A nanobody against a Nonomuraea carrier domain

The surface that this nanobody covers on its target, a carrier domain-containing protein from Nonomuraea, is assembled from three stretches of chain: the N-terminus with the start of the first helix, the end of a middle helix with the loop that follows it, and the C-terminal tail. It mixes aliphatic side chains with charged and polar groups. All structures and binding outcomes here are computed predictions, and none comes from an experiment.

Target sequence: MDELHEIVTSLIEKTLGMAAGELGPDTELNSAGLTSLRMVELLTELEERLSIEFPDEMIEPGTFRSARSLTDSVRRLVL

Starting nanobody: QVQLQESGGGLVQAGGSLRLSCAGSGRLSDAAELAWFRQAPGKEREFVSSIFSPGDLTVYRDSVKGRFTIARDNAANAVYLQMNSLKPEDTAVYYCAAKYRGESSGYWGQGTQVTVSS

Predicted structure:
Amino acid sequence: MDELHEIVTSLIEKTLGMAAGELGPDTELNSAGLTSLRMVELLTELEERLSIEFPDEMIEPGTFRSARSLTDSVRRLVL
Amino acid sequence: QVQLQESGGGLVQAGGSLRLSCAGSGRLSDAAELAWFRQAPGKEREFVSSIFSPGDLTVYRDSVKGRFTIARDNAANAVYLQMNSLKPEDTAVYYCAAKYRGESSGYWGQGTQVTVSS
Repeated sequence: MDELHEIVTSLIEKTLGMAAGELGPDTELNSAGLTSLRMVELLTELEERLSIEFPDEMIEPGTFRSARSLTDSVRRLVL
Repeated sequence: QVQLQESGGGLVQAGGSLRLSCAGSGRLSDAAELAWFRQAPGKEREFVSSIFSPGDLTVYRDSVKGRFTIARDNAANAVYLQMNSLKPEDTAVYYCAAKYRGESSGYWGQGTQVTVSS
């Protein structure tokens, strides 16, 4: 509903080497190539860009399932 | 303890502009996020815009994107919301908020009324 989803989607696309707009909100990220190494890279970039820290309990498979699920988790860490 | 105070609200005709200001008793340049929210009568408080630090990444609610601009001024210890092309549906009490790194909740101002007449 706001630019936050676009920002998160863009960072996932960059991490996975996808073209802008290629990633759907419910596309399963593991199927799109989100390996453990890429997940660490994505997490680091999100934390730097948005000045947030993911708590350990949030670092779980459900959080990184899709752009939608990751955006929902990020929303809990911003105002 | 940070205290926030909004100013700049008022009555304006549709199509007009207003600039809101938010001053803080603490250093706003140290906040991880500075934001504007609004609440119209009978509605839930809703997100308007944020600016993150460092890097000054800005985020907008879709309905205000292109019309509103959030900006920070570290020298003045303030954050602003420039509101252009105002519409009656922008009528609300506008709140400034700040969230600091390592804190689970933010600090909120008392709000300033913006009324857009048609």

Residues are numbered sequentially along each chain, without an antibody numbering scheme. Every substitution is in the nanobody, and each mutant is made from and compared with the running best, initially the starting design.

1. K99V, in CDR3, is predicted to impair binding severely. The original lysine hydrogen-bonds to the backbone of target L77 and packs against target L79, whereas the mutant has no reliable modelled pose. Lysine offers a long hydrocarbon stem tipped with a hydrogen-bond donor. Valine has neither the reach nor the donor, which probably explains the loss.

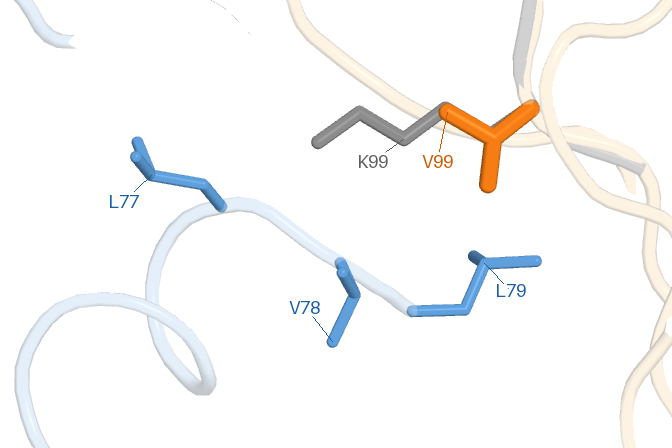
K99V on the earlier design's pose beside target L77, V78 and L79, with the old side chain gray, the new one orange and target residues blue. The close-ups each come from a single predicted structure, whose polar contacts are dashed; the text goes by what most predictions agree on, which may be fewer bonds.

2. F52V, in CDR2, is also predicted to impair binding severely. The phenylalanine lies against target L50 and V78, bridging the middle helix and the tail. With valine, the nanobody cannot be placed with confidence, so there are no new contacts to compare. A small branched side chain is probably unable to span these two hydrophobic residues.

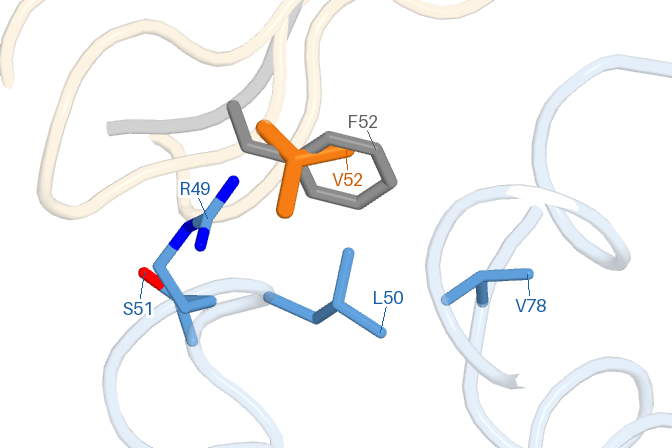
F52V on the earlier design's pose, with target R49, L50, S51 and V78.

3. E33Y, in CDR1, is predicted to impair binding by a wide margin. The glutamate packs against target V78 and L79 and makes a hydrogen bond to the L79 backbone. The mutant's pose is uncertain. Tyrosine can form hydrogen bonds too, but its rigid ring holds the polar group in a different place, and it may be unable to reproduce the glutamate's fit.

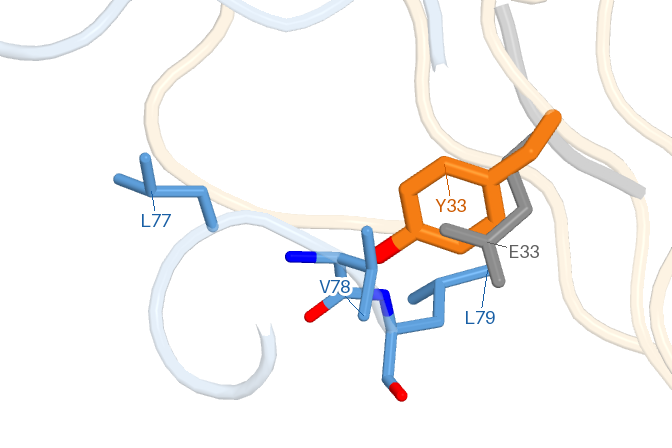
E33Y on the earlier design's pose, with target L77, V78 and L79.

4. A35W, in CDR1, is predicted to impair binding greatly. The alanine only grazes target L79, and the tryptophan mutant yields no trustworthy pose. A light contact need not mean spare room: the indole ring probably takes up space needed by L79 or by neighbouring nanobody side chains.

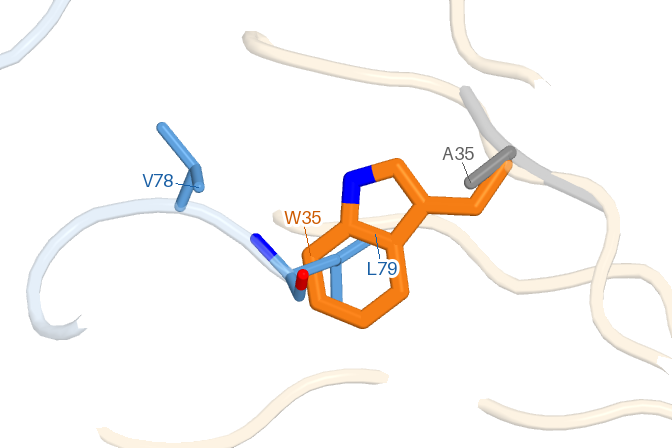
A35W on the earlier design's pose, with target V78 and L79.

5. V59R, in CDR2, is predicted to improve binding. The valine packs against target E3 and L4. Arginine keeps the L4 contact, forms a salt bridge with target D2 and hydrogen-bonds to the backbone of target L79. Nearby, nanobody A35 now packs against L79, F47 meets D2, and D62 makes a backbone hydrogen bond with target M1, although nanobody E33 loses its packing on V78. Arginine's length and charge appear to link the two ends of the target chain, outweighing any repulsion from the nearby target R75. This mutant becomes the running best.

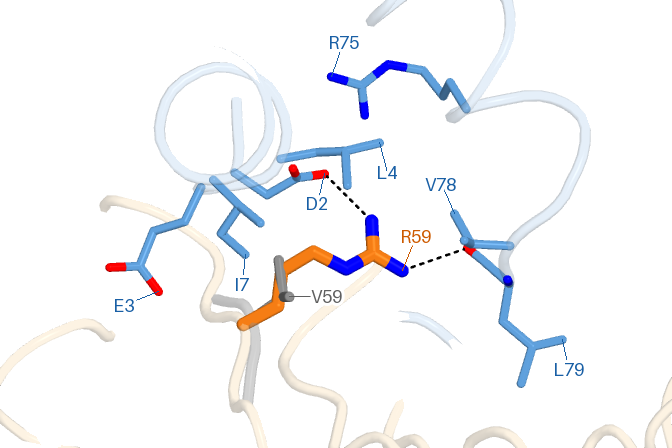
V59R with target D2, E3, L4, I7, R75, V78 and L79.

6. S53R, in CDR2, is predicted to leave binding about the same. Serine and arginine both hydrogen-bond to target S51 through their main chain, which probably explains the tolerance for so different a side chain. Nanobody R101 gains packing against target S51 and E53, while nanobody Y60 loses its packing against target E3. The substitution is not kept.

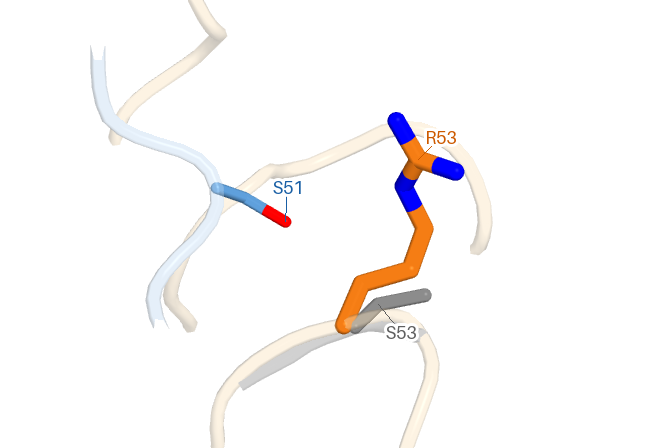
S53R with target S51.

7. G55D, in CDR2, makes no appreciable difference to predicted binding. Glycine has no persistent contact with the target. Aspartate forms a salt bridge with target R49, and nanobody R101 gains packing against target S51. The new ion pair may only repay the cost of stripping water from its charges and of giving up a flexible glycine. The running best is unchanged.

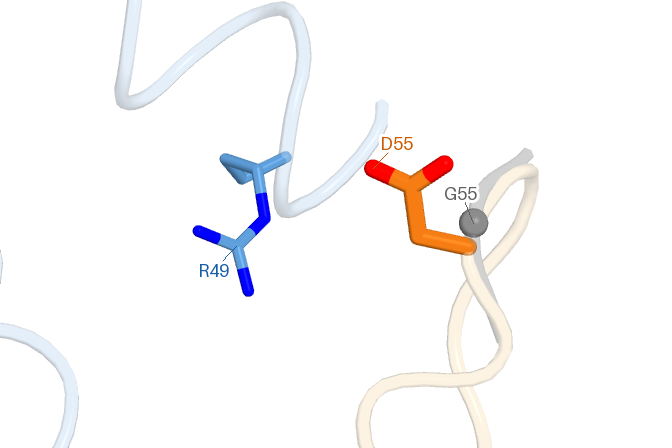
G55D with target R49.

8. E33I, in CDR1, is predicted to impair binding sharply. In the running best, the glutamate packs against target L79 and hydrogen-bonds to its backbone. The mutant docks in a different pose, with isoleucine against target V40 and E41. Isoleucine has no polar side-chain group, and the move suggests that hydrophobic packing alone cannot hold this position at the tail.

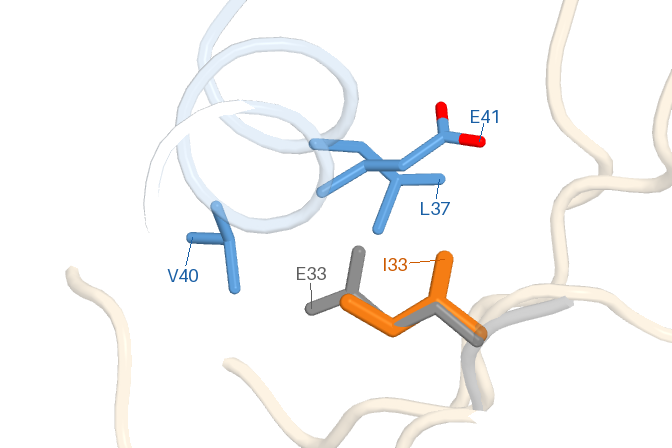
E33I with target L37, V40 and E41, the old nanobody laid onto the new pose.

9. E33G, in CDR1, is likewise predicted to impair binding severely. Removing the side chain removes the group that packs and hydrogen-bonds at target L79, and no dependable pose emerges. Since aromatic, aliphatic and minimal replacements all fare badly, excess bulk cannot be the whole explanation. The position seems to need the particular reach and polar tip of glutamate.

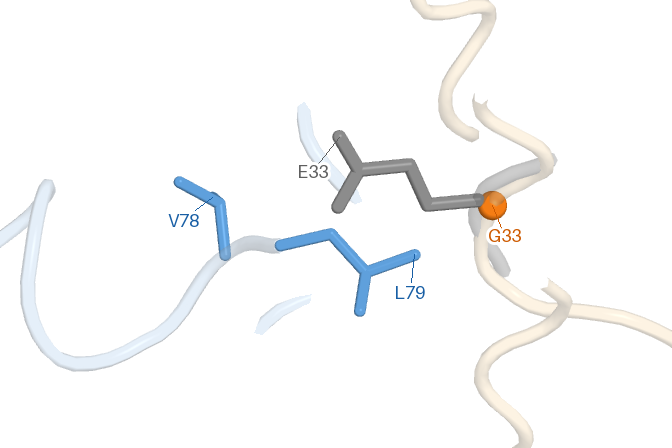
E33G on the earlier design's pose, with target V78 and L79.

10. L57Y, in CDR2, is predicted to impair binding heavily. Leucine packs against target I7, and tyrosine keeps that contact while adding one with target R49. The losses lie elsewhere: target D2 no longer meets nanobody F47 or pairs with R59, and the backbone hydrogen bond between nanobody Y60 and target E3 disappears. The larger ring probably shifts the nanobody enough to loosen its hold on the N-terminus.

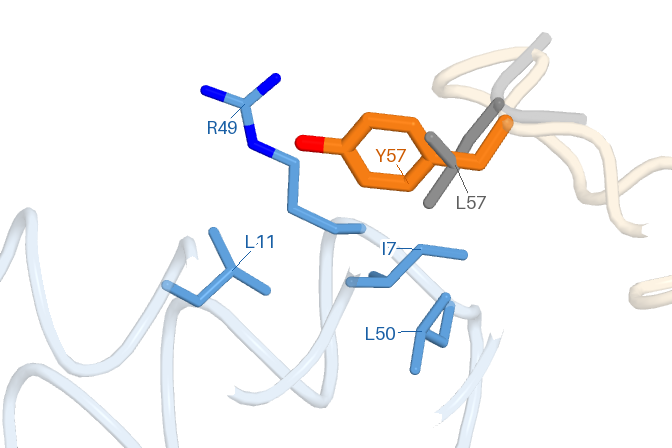
L57Y with target I7, L11, R49 and L50.

11. L57V, in CDR2, is predicted to impair binding, though less than tyrosine does. Valine still packs against target I7, but nanobody R59 loses its contact with target L4. The shorter side chain may fill this hydrophobic patch less well and alter how its neighbours sit. Leucine stays.

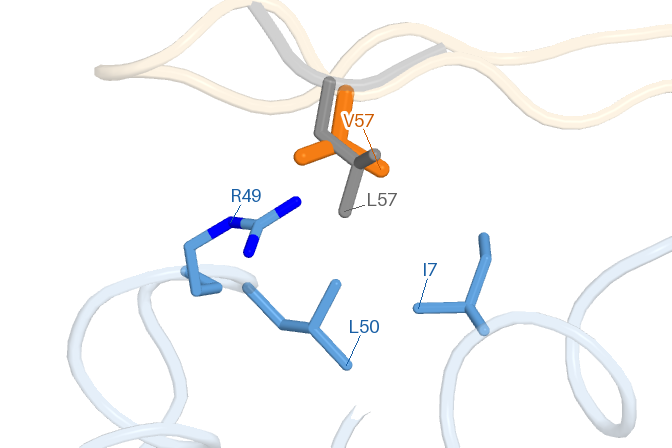
L57V with target I7, R49 and L50.

12. F52W, in CDR2, leaves predicted binding essentially unchanged. Tryptophan preserves the phenylalanine's packing against target L50 and V78 and adds a hydrogen bond to the L50 backbone, while nanobody R59 gains packing against target E3. Set beside F52V, this suggests that a large hydrophobic face is what counts here, with little reward for the extra bond. Phenylalanine is retained.

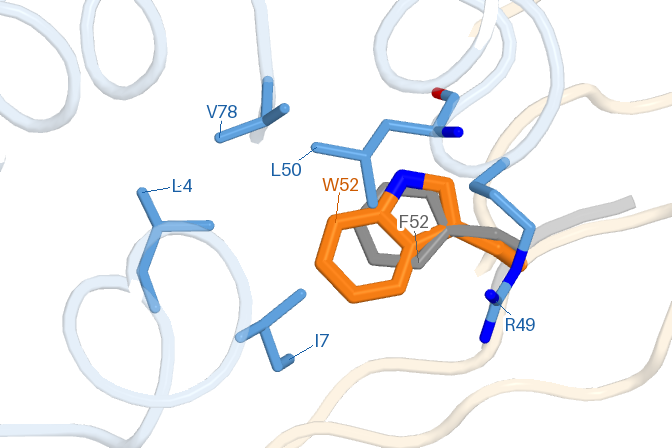
F52W with target L4, I7, R49, L50 and V78.

13. P54N, in CDR2, is predicted to impair binding. Proline only brushes target E48, R49 and S51, whereas asparagine hydrogen-bonds to the E48 backbone. Nanobody S53 trades its main-chain bond to S51 for a side-chain one, and R101 gains packing on S51 and a bond to the backbone of target I52. However, nanobody Y60 loses both its packing and its backbone-to-backbone bond with target E3. Proline's value may lie in holding the loop in a shape that serves both parts of the site.

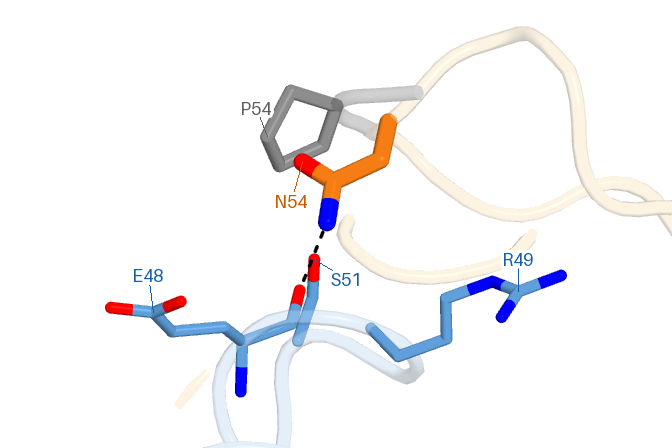
P54N with target E48, R49 and S51.

14. K99H, in CDR3, is predicted to impair binding drastically. The lysine's bond to the target L77 backbone and its packing against L79 give way to a complex with no well-defined pose. Histidine can donate a hydrogen bond, but it is shorter, stiffer and mostly uncharged at neutral pH. Together with K99V, this points to a need for a long, positively charged side chain.

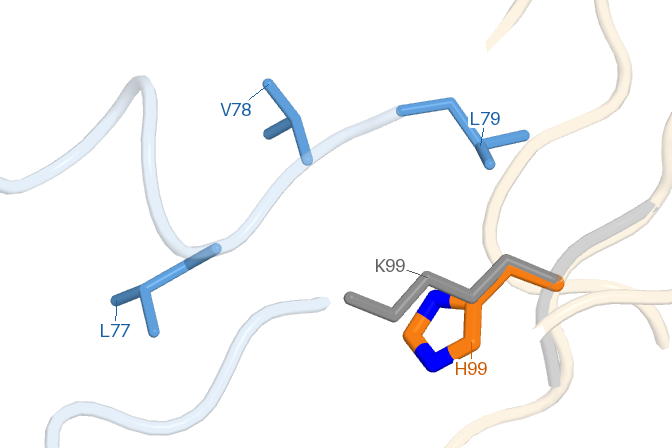
K99H on the earlier design's pose, with target L77, V78 and L79.

15. L57F, in CDR2, is predicted to impair binding greatly. Phenylalanine keeps the leucine's contact with target I7 and also packs against target L50. As with tyrosine, nanobody F47 and R59 lose their interactions with target D2, and R59 moves away from target R75. The shared pattern implicates the aromatic ring more than tyrosine's hydroxyl. With valine also worse, leucine appears to have the size and shape this patch accommodates.

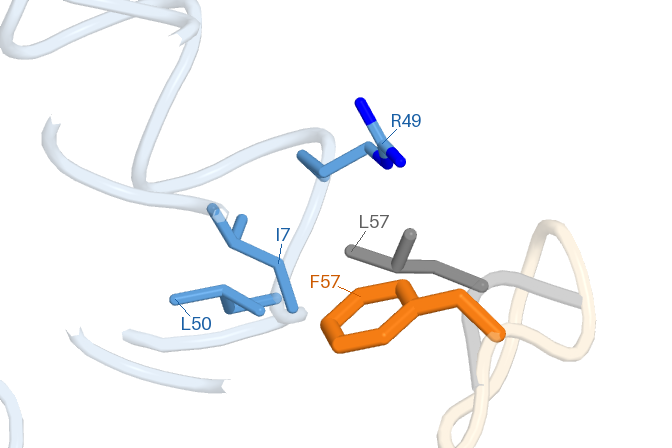
L57F with target I7, R49 and L50.

16. A32G, in CDR1, is predicted to improve binding. Alanine and glycine alike make only glancing contact with target S51. Nanobody R101, in CDR3, gains a hydrogen bond to the backbone of target E47 and packing against target E53, while Y60 loses its packing against target E3. The benefit is probably indirect, with the missing methyl group or freer backbone letting the neighbouring loop settle against the target. This mutant becomes the running best.

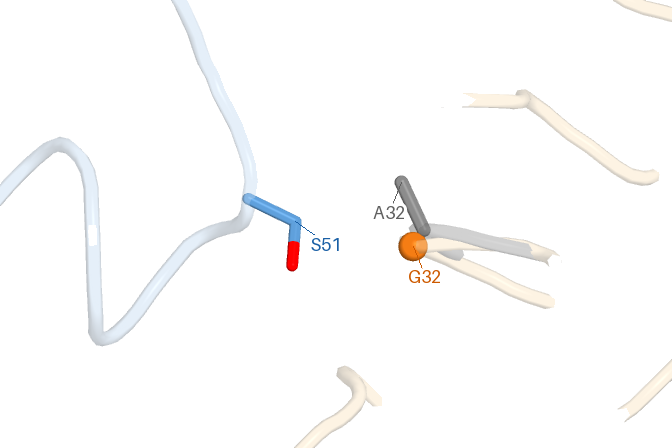
A32G with target S51.

17. A31F, in CDR1, is predicted to improve binding. Neither alanine nor phenylalanine makes a lasting contact with the target. Elsewhere, nanobody G102 gains a backbone-to-backbone hydrogen bond with target S51, K99 packs against target V78, and Y60 regains its packing on target E3. Nanobody A97 and R101 lose packing against target L79 and E53, respectively. The ring may support the loops from within the nanobody, but the contacts do not establish a cause. The substitution is kept.

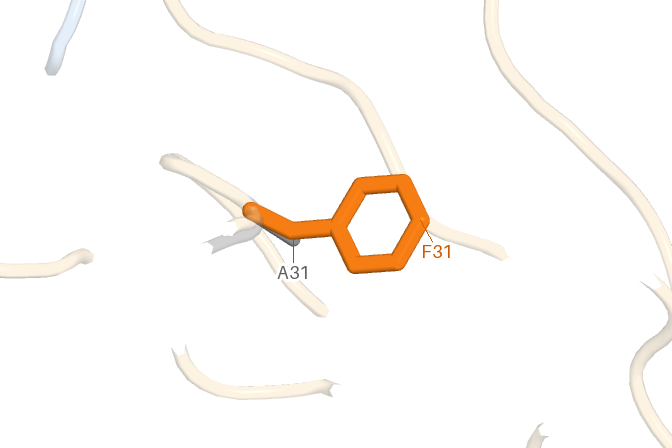
A31F, with no target residue close enough to be drawn.

The best design overall carries V59R, A32G and A31F. It is predicted to bind far better than the starting nanobody, and its interface is modelled with confidence.

Final nanobody: QVQLQESGGGLVQAGGSLRLSCAGSGRLSDFGELAWFRQAPGKEREFVSSIFSPGDLTRYRDSVKGRFTIARDNAANAVYLQMNSLKPEDTAVYYCAAKYRGESSGYWGQGTQVTVSS

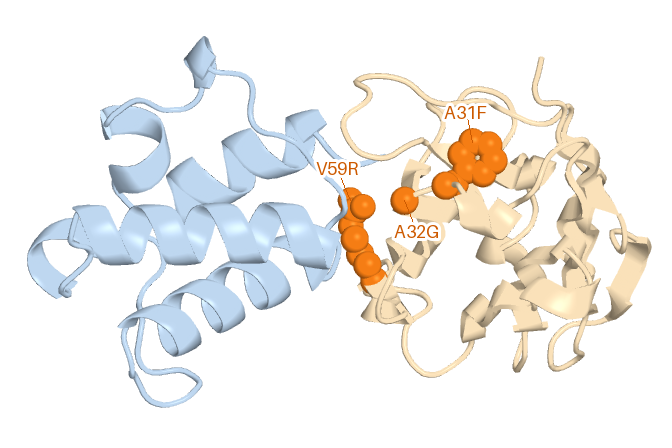
The whole final complex, with the target pale blue, the nanobody pale orange and the side chains that differ from the start as orange spheres.

The predictions favor a binder that holds both ends of the target chain together with the loop after the middle helix. At the target's tail, L77 to L79, they favor glutamate at nanobody position 33 and lysine at 99, each combining packing with a hydrogen bond to the target backbone, and a small residue at 35 next to F37. Position 52 needs a large aromatic side chain across target L50 and V78, and position 57 does best with leucine against target I7. Arginine at 59 reaches both target D2 and L79, while framework residues F47, Y60, D62 and K65 line target M1 to E3. Around target S51, nanobody G32, S53 and G102 bind through their backbones, and R101 forms a salt bridge with target E53. Proline at 54, glycine at 32 and phenylalanine at 31 seem to help mainly by shaping the loops.

The predictions disfavor the replacements tried at 33 and 99, bulk at 35, a small side chain at 52, asparagine at 54, and either a ring or a shorter side chain at 57. Added charges at 53 and 55 bring no predicted gain, and a new local contact is a poor trade when it costs the hold on target D2 and E3.